Substitutions in a minibinder against a bacterial PIN domain protein

The starting design was a 69-residue minibinder with three helices, and its target was a bacterial PIN domain-containing protein. At the outset the binder had no reliable predicted position on the target. All structures and binding effects described here were computed, and none were measured.

Target sequence: MRLLLDTHAFLWFVDGSDELSHAARNLIEDPGNQRLLSVASLWEMAIKVSIGKLKLAISFTELVEREIRGNAIGLLAIRPNHLDELAKLPFHHRDPFDRMIVAQGLTENIPIISRDKAFESYSAKVLWQDEAKPR

Starting binder sequence: QFDLSYDQLIAAFLYAMQLARTNEEARQIAEQFIVQLKEYLEKNKDLDEDSREDIEEWIEDLEEMLKKN

Predicted structure:
Amino acid sequence: MRLLLDTHAFLWFVDGSDELSHAARNLIEDPGNQRLLSVASLWEMAIKVSIGKLKLAISFTELVEREIRGNAIGLLAIRPNHLDELAKLPFHHRDPFDRMIVAQGLTENIPIISRDKAFESYSAKVLWQDEAKPR
Amino acid sequence: QFDLSYDQLIAAFLYAMQLARTNEEARQIAEQFIVQLKEYLEKNKDLDEDSREDIEEWIEDLEEMLKKN
């Protein structure tokens, strides 16, 4: 199935961070699943790296080359119907990058990998199980 | 007077940036967006403090990014 990673889930996955739940990691690593990252997440990361608010072990260009092209993480472009969905969303978040990711997940009918419980308030399908770590 | 919502400004910016073909086009889009955010703050003086701070931080981040160009 297709999986839309939020920005934090993507970063935790590429860093090997324990902040990514076992359930989410298993879904992302399953070769039967297709991993997608929003262009909105790319811009959020690019801006934060450029100004020093996000620090990466490698350059942002190297991250994109290795993880997006090398790990078969697909980019989900922003389309006009995603913008239509965004305009309808209730205000459960203040972060417009997260709201764009939700709008894309709803429009494309793709479950979102996110620890943020507020995503569930949008009727989006959210996958994490962050409170139930596998033993 | 009808103003674009904050979400609509962000969405328009992200959509336009996706279509930029050169660094100069991307710079012009970001510069225009900063102007639009500043106008939004001027027209919406009743914003709660958290929303105002988020927009002000966005403006600062974008301005800093453009200086590092």

Each step altered the baseline, meaning the best design up to that point, and was compared with it. Substitutions always refer to the binder.

Step 1. Ala26His + Ser51Met changed one residue in helix 2 and one in helix 3, neither with a defined partner in the unsettled starting complex. Introducing the pair was predicted to raise binding, and it became the baseline. His26 lay against target Trp43, while Met51 only grazed target Arg94. A ring resting on an indole is a plausible anchor, though the two substitutions arrived together and neither could be given the credit.

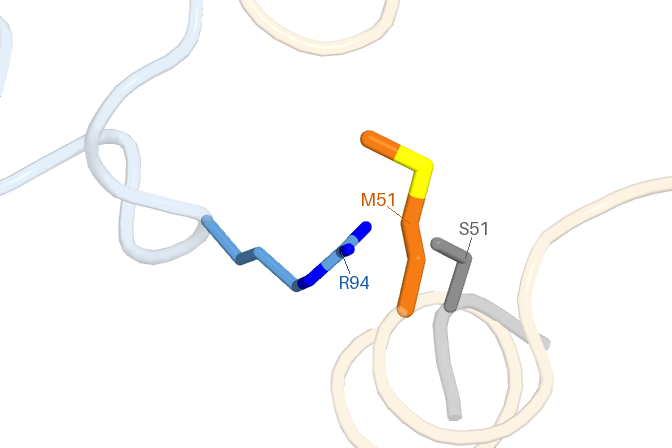
Ser51Met is shown beside target Arg94, with the old side chain in gray, the new one in orange and the target's residue in blue. Here and below, any dashes link polar atoms that lie close in one sampled model; the discussion ignores those that don't recur across predictions.

Step 2. Leu14Phe enlarged a helix 1 residue that sat against target Ala40, Ile78 and Phe97. It left the predicted hold on the target looser, and Leu14 stayed. The ring kept those partners and added target Pro96 and Met100, and binder residues 10, 11 and 15 picked up target Leu86 or Leu83. However, binder Asp7 lost its packing on target Arg99, and binder Phe13 left target Ile47. The extra bulk probably shifted the helix, making new contacts at the expense of a better fit.

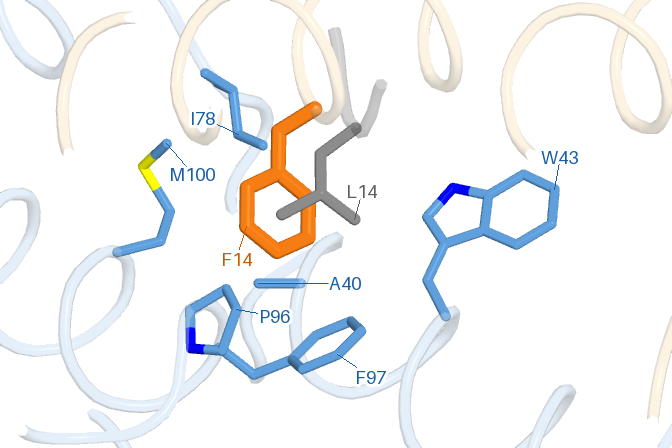
Leu14Phe is shown with target Ala40, Trp43, Ile78, Pro96, Phe97 and Met100.

Step 3. Leu14Met + Lys68Pro replaced the same leucine and a lysine at the end of helix 3 that hydrogen-bonded to the backbone of target Ser50. Per the model, the pair greatly impaired recognition, and it was dropped. The binder no longer settled in a dependable position. Proline cannot donate that hydrogen bond, and methionine is more flexible than leucine, so either could have contributed.

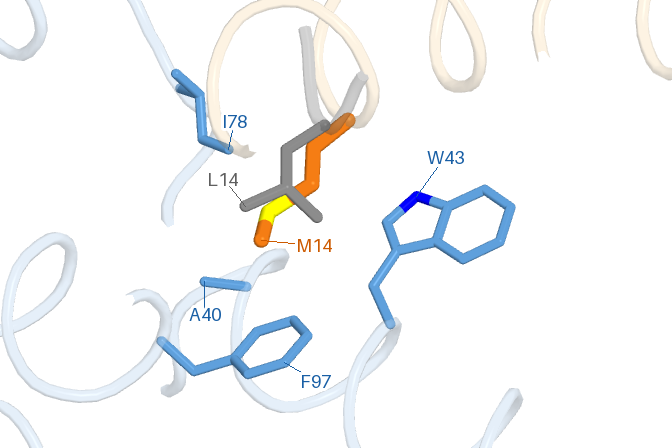
Leu14Met is shown with target Ala40, Trp43, Ile78 and Phe97.

Step 4. Tyr6Leu + Asp7Pro altered the start of helix 1. Tyr6 had rested on target Pro96, and Asp7 had touched target Leu86 and formed a salt bridge with target Arg99. Applied to the baseline, the pair disfavored predicted binding and was not kept. Its placement was too uncertain to assign contacts. Removing both an aromatic ring and a charge pair may have loosened this end of the helix.

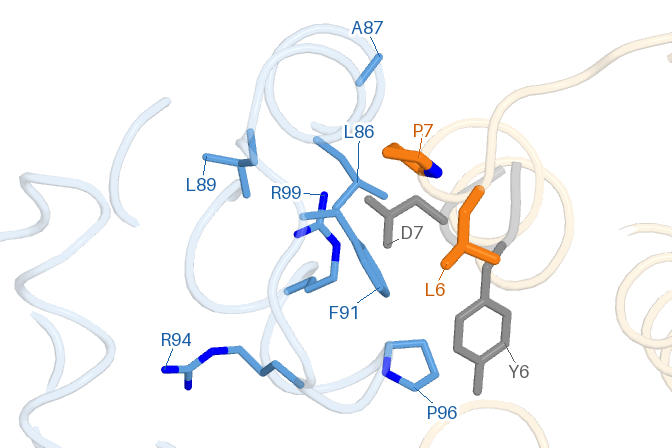
Tyr6Leu + Asp7Pro is shown amid target residues including Leu86, Arg94, Pro96 and Arg99.

Step 5. Gln18Tyr + Asp61Ile replaced two polar residues. Gln18, in helix 1, had leaned on target Ile78 and hydrogen-bonded to its backbone. Asp61, in helix 3, had touched target Ile51 and formed salt bridges with target Lys48 and Lys53. The variant's predicted binding was judged far worse, and the baseline stood. No reliable arrangement emerged. Tyrosine probably could not reproduce the amide's bond, and isoleucine offered the lysines no polar partner.

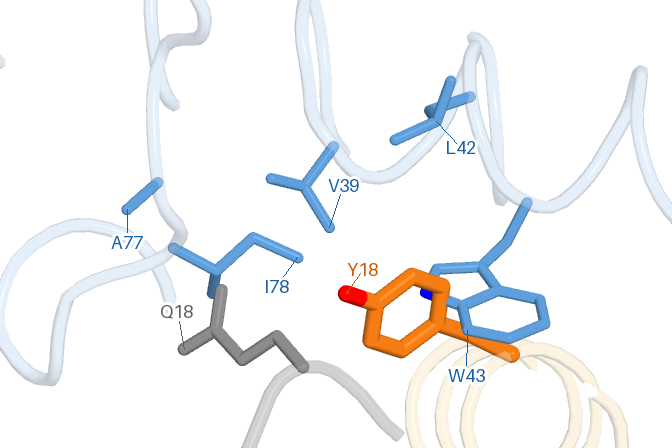
Gln18Tyr is shown near target Val39, Trp43, Ala77 and Ile78, with the variant superimposed on the earlier design's pose.

Step 6. Tyr6Trp + Ala11Leu enlarged two helix 1 residues, the tyrosine on target Pro96 and an alanine that just brushed target Leu83, Leu86 and Met100. Introducing them was predicted to lower binding sharply, and both were discarded. The model could no longer place the binder with confidence. Crowding was a likely cause, since helix 1 may pass too close to the target to admit one or both larger groups.

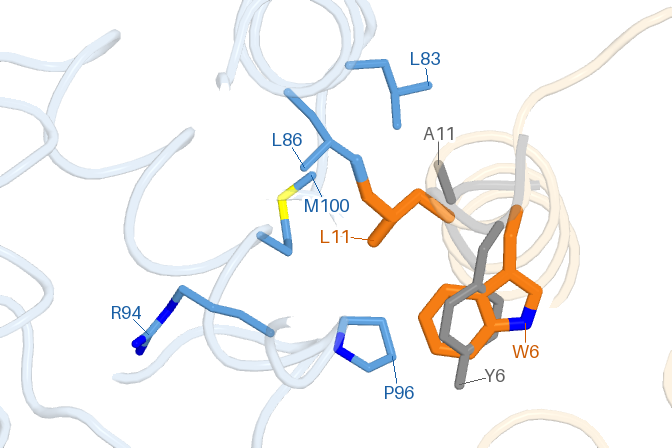
Tyr6Trp + Ala11Leu is shown with target Leu83, Leu86, Arg94, Pro96 and Met100.

Step 7. Met65Trp changed a residue late in helix 3 that lay on target Ile47. It left the predicted hold tighter and entered the baseline. The indole kept Ile47 and also reached target Trp43, while binder Asn69 gained a hydrogen bond to target Ser50. As the only substitution, it accounted for the gain, probably because a broad, rigid ring covered this hydrophobic patch better than methionine did.

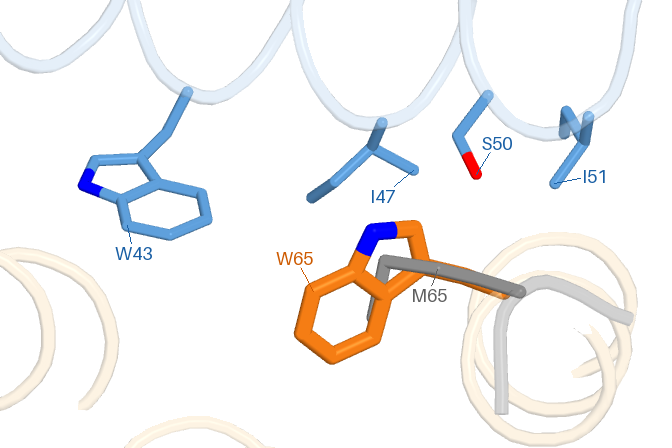
Met65Trp is shown with target Trp43, Ile47, Ser50 and Ile51.

Step 8. Tyr15Gln + Met17Ala trimmed two helix 1 side chains. Tyr15 had spanned target Ile78, Arg79 and Leu83, and Met17 had met target Trp43. Per the model, the pair impaired recognition, so it was set aside. Gln15 retained only Leu83. Ala17 still touched Trp43, as binder Leu14 now did too, but the smaller side chains presumably buried less surface.

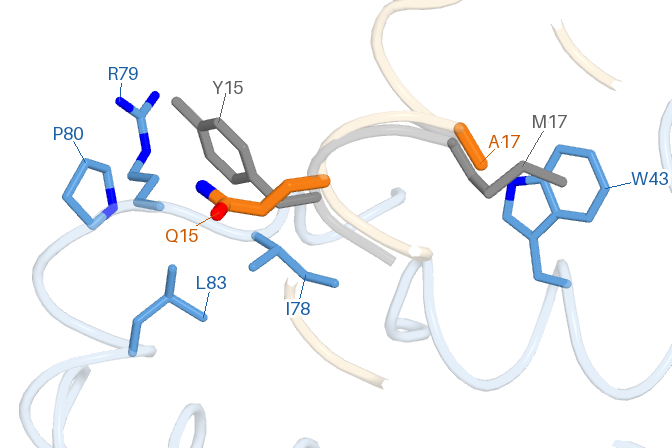
Tyr15Gln + Met17Ala is shown with target Trp43, Ile78, Arg79, Pro80 and Leu83.

Step 9. Gln18Leu + Leu62Met exchanged the glutamine bonded to the backbone of target Ile78 and a helix 3 leucine at the fringe of target Ile47. Applied to the baseline, the pair strongly disfavored predicted binding and was rejected. The complex had no well-defined arrangement. As in step 5, the amide at position 18 was gone, which suggested that its hydrogen bond mattered, although both variants carried a second substitution.

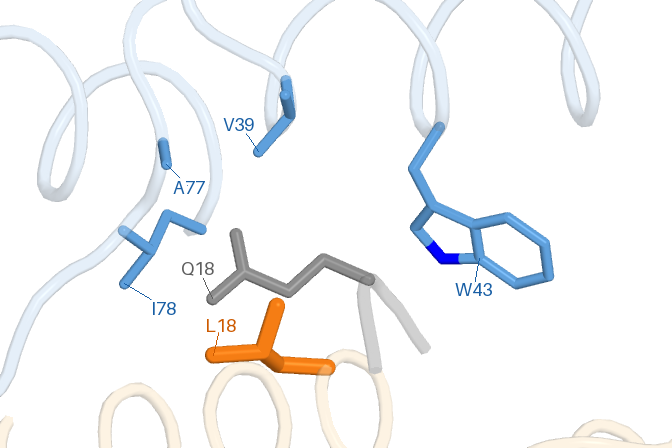
Gln18Leu is shown with target Val39, Trp43, Ala77 and Ile78.

Step 10. Asp48Asn + Met51Ser neutralized a loop residue with no lasting target contact and restored the original serine at position 51, where methionine by now rested on target Phe91. The variant's predicted binding was judged about equivalent, and the baseline was retained. Neither new residue engaged the target consistently. The contact with Phe91 therefore seemed to be worth little in this setting.

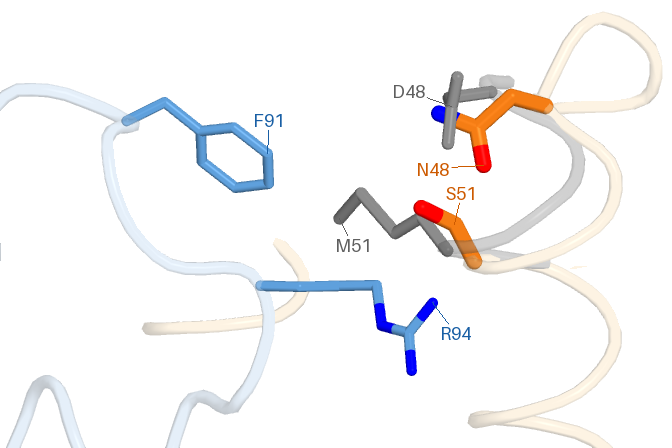
Asp48Asn + Met51Ser is shown with target Phe91 and Arg94.

Step 11. Ile10Met + Ala11Gly changed neighbors in helix 1, which had touched target Pro96 and Leu83, respectively. Introducing the pair was predicted to raise binding, and it was carried forward. Met10 reached target Phe97 as well as Pro96, Gly11 skimmed target Leu83, Leu86 and Met100, and binder Gln8 came against target Ala87. Losing a methyl group may have let the helix settle closer while the longer methionine filled space alongside, though their shares could not be separated.

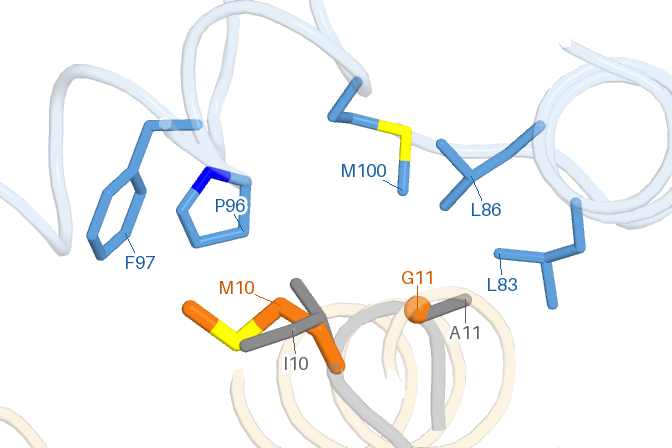
Ile10Met + Ala11Gly is shown with target Leu83, Leu86, Pro96, Phe97 and Met100.

Step 12. Tyr15Phe + His26Tyr swapped two rings, the first lying across target Ile78, Arg79, Pro80 and Leu83, the second on target Trp43. The pair left the predicted hold looser and was not adopted. Both new rings kept the same partners. Binder Trp65 regained a contact with target Trp43 that had lapsed, while binder Gln8 lost target Ala87. These small shifts did not clearly explain the result.

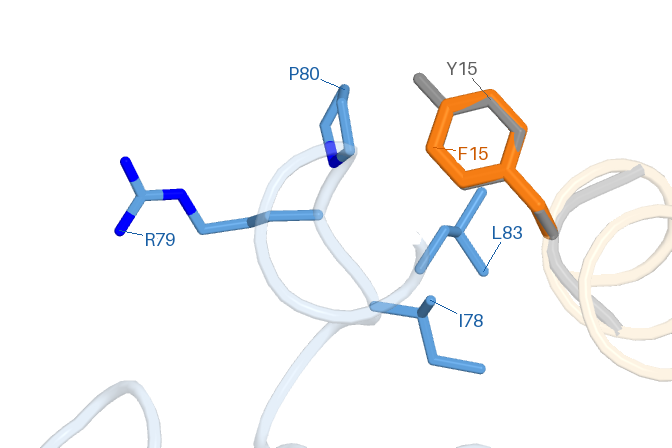
Tyr15Phe is shown with target Ile78, Arg79, Pro80 and Leu83.

Step 13. Leu47Ile altered a binder loop residue that had no persistent partner on the target. Per the model, it left recognition essentially intact, and the baseline kept its leucine. The isoleucine also stayed clear of the interface, as expected for a conservative swap in that loop. Binder Gln8 again lost target Ala87, suggesting that this contact was dispensable.

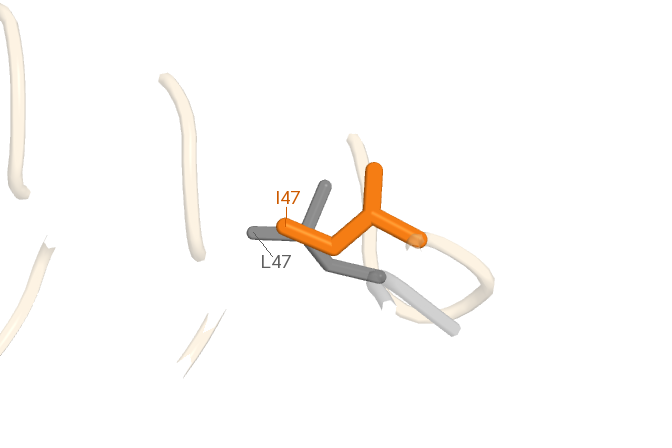
Leu47Ile is shown with no target residue near enough to be drawn.

Step 14. Leu14Phe + Leu62Lys replaced the leucine then seated on target Ala40 and Phe97 and the one that lightly touched target Ile47. Applied to the baseline, the pair heavily disfavored predicted binding and was abandoned. The binder's position became indeterminate. Phe14 alone had been unfavorable in step 2, and a charge at the largely nonpolar position 62 may have added to the cost.

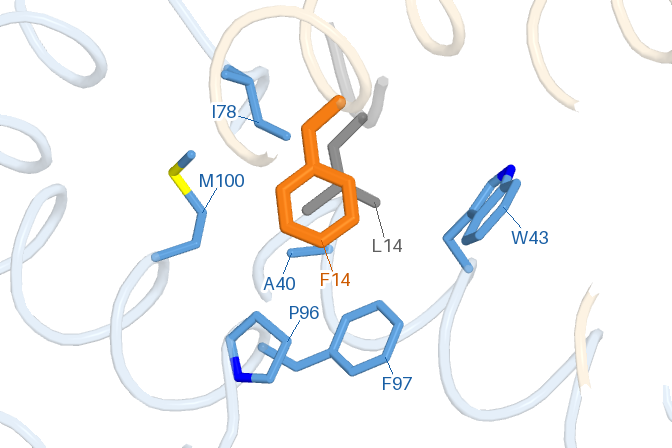
Leu14Phe is shown among target Ala40, Trp43, Ile78, Pro96, Phe97 and Met100.

Step 15. Tyr6Gln + His26Phe replaced the rings resting on target Pro96 and Trp43, respectively. The variant's predicted binding was judged far worse, and the baseline was unchanged. Gln6 found no regular partner, whereas Phe26 stayed on Trp43. Binder Trp58 gained target Pro96, and binder Gln8 lost target Ala87. Losing the tyrosine's packing was a plausible cause, but His26 had also been replaced in the weaker variant of step 12, so either position could have mattered.

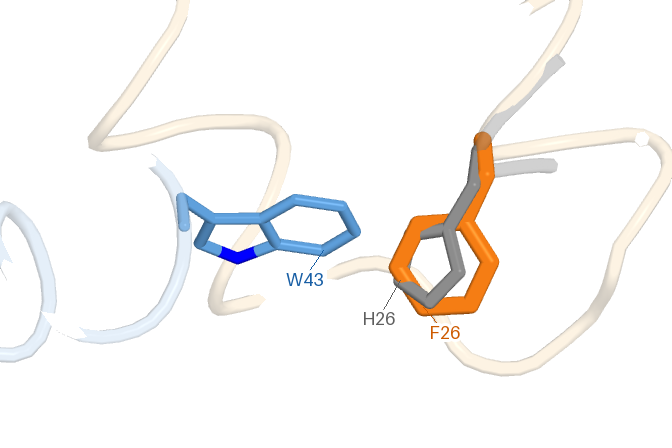
His26Phe is shown beside target Trp43.

Step 16. Asp54Ser + Asp61Asn removed two negative charges from helix 3. Asp54 had formed a salt bridge with target Arg94, and Asp61 had formed one with target Lys53 while touching target Ile51. Introducing the pair was predicted to raise binding, and it became the baseline. Ser54 lay against Arg94 and hydrogen-bonded to its backbone, while Asn61 kept both partners and hydrogen-bonded to Lys53. Binder Glu57 lost its salt bridge to Lys53, but binder Asp7 gained packing on target Arg99, and binder Gln18 reached target Val39 and Ala77. Neutral polar groups may have been easier to bury on this acidic helix, allowing a closer fit.

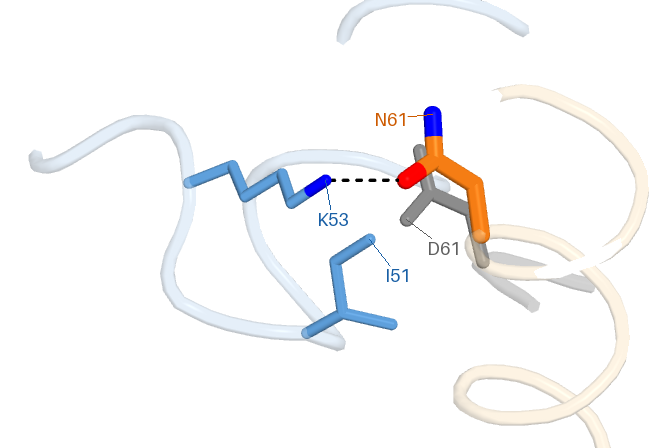
Asp61Asn is shown with target Ile51 and Lys53.

The best design overall came from step 16 and carried Ile10Met + Ala11Gly + Ala26His + Ser51Met + Asp54Ser + Asp61Asn + Met65Trp. Its predicted binding was far better than that of the starting design, and its interface was modelled with confidence.

Final binder sequence: QFDLSYDQLMGAFLYAMQLARTNEEHRQIAEQFIVQLKEYLEKNKDLDEDMRESIEEWIENLEEWLKKN

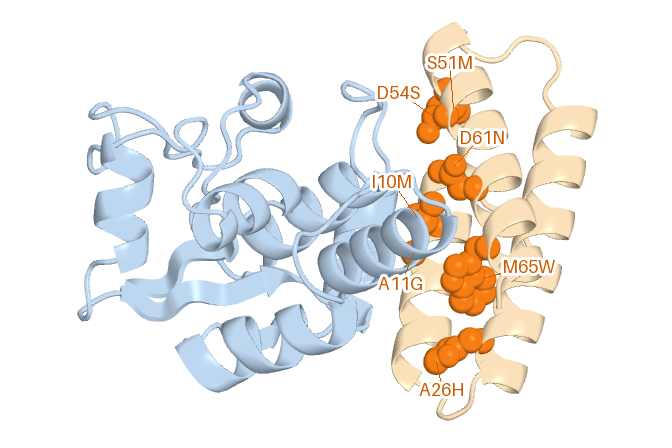
The whole final complex is shown with the target in pale blue, the binder in pale orange and the side chains that differ from the start as orange spheres.

The predictions favored a binder that covered the target's hydrophobic surface with closely fitted side chains from helices 1 and 3. In helix 1, that meant Tyr6 on target Pro96, Met10 on target Pro96 and Phe97, and a medium-sized Leu14 against target Ala40, Phe97 and Met100, with a very small residue at position 11. Binder Tyr15 covered target residues 78 to 80 and Leu83, while binder Met17 and His26 shared target Trp43. Helix 3 supplied large rings, with Trp58 against target Glu44, Ile47, Lys48, Pro96 and Phe97, and Trp65 on target Ile47. Trp58 was never varied, and many other preferences rested on paired substitutions.

Around that core, the predictions favored well-placed polar groups: binder Gln18 for the backbone of target Ile78, binder Asp7 for target Arg99, and neutral Ser54 and Asn61 for target Arg94 and Lys53. Binder Glu53 and Glu57 supplied salt bridges to target Arg94, and binder Asn69 bonded to target Ser50. Binder positions 47, 48 and 51 appeared tolerant. The clearest thing to avoid was phenylalanine at position 14. The paired steps also argued against enlarging position 11, trimming positions 15 and 17, replacing Tyr6, Gln18, His26 or Leu62, and putting proline or a purely hydrophobic residue where a polar side chain had a partner.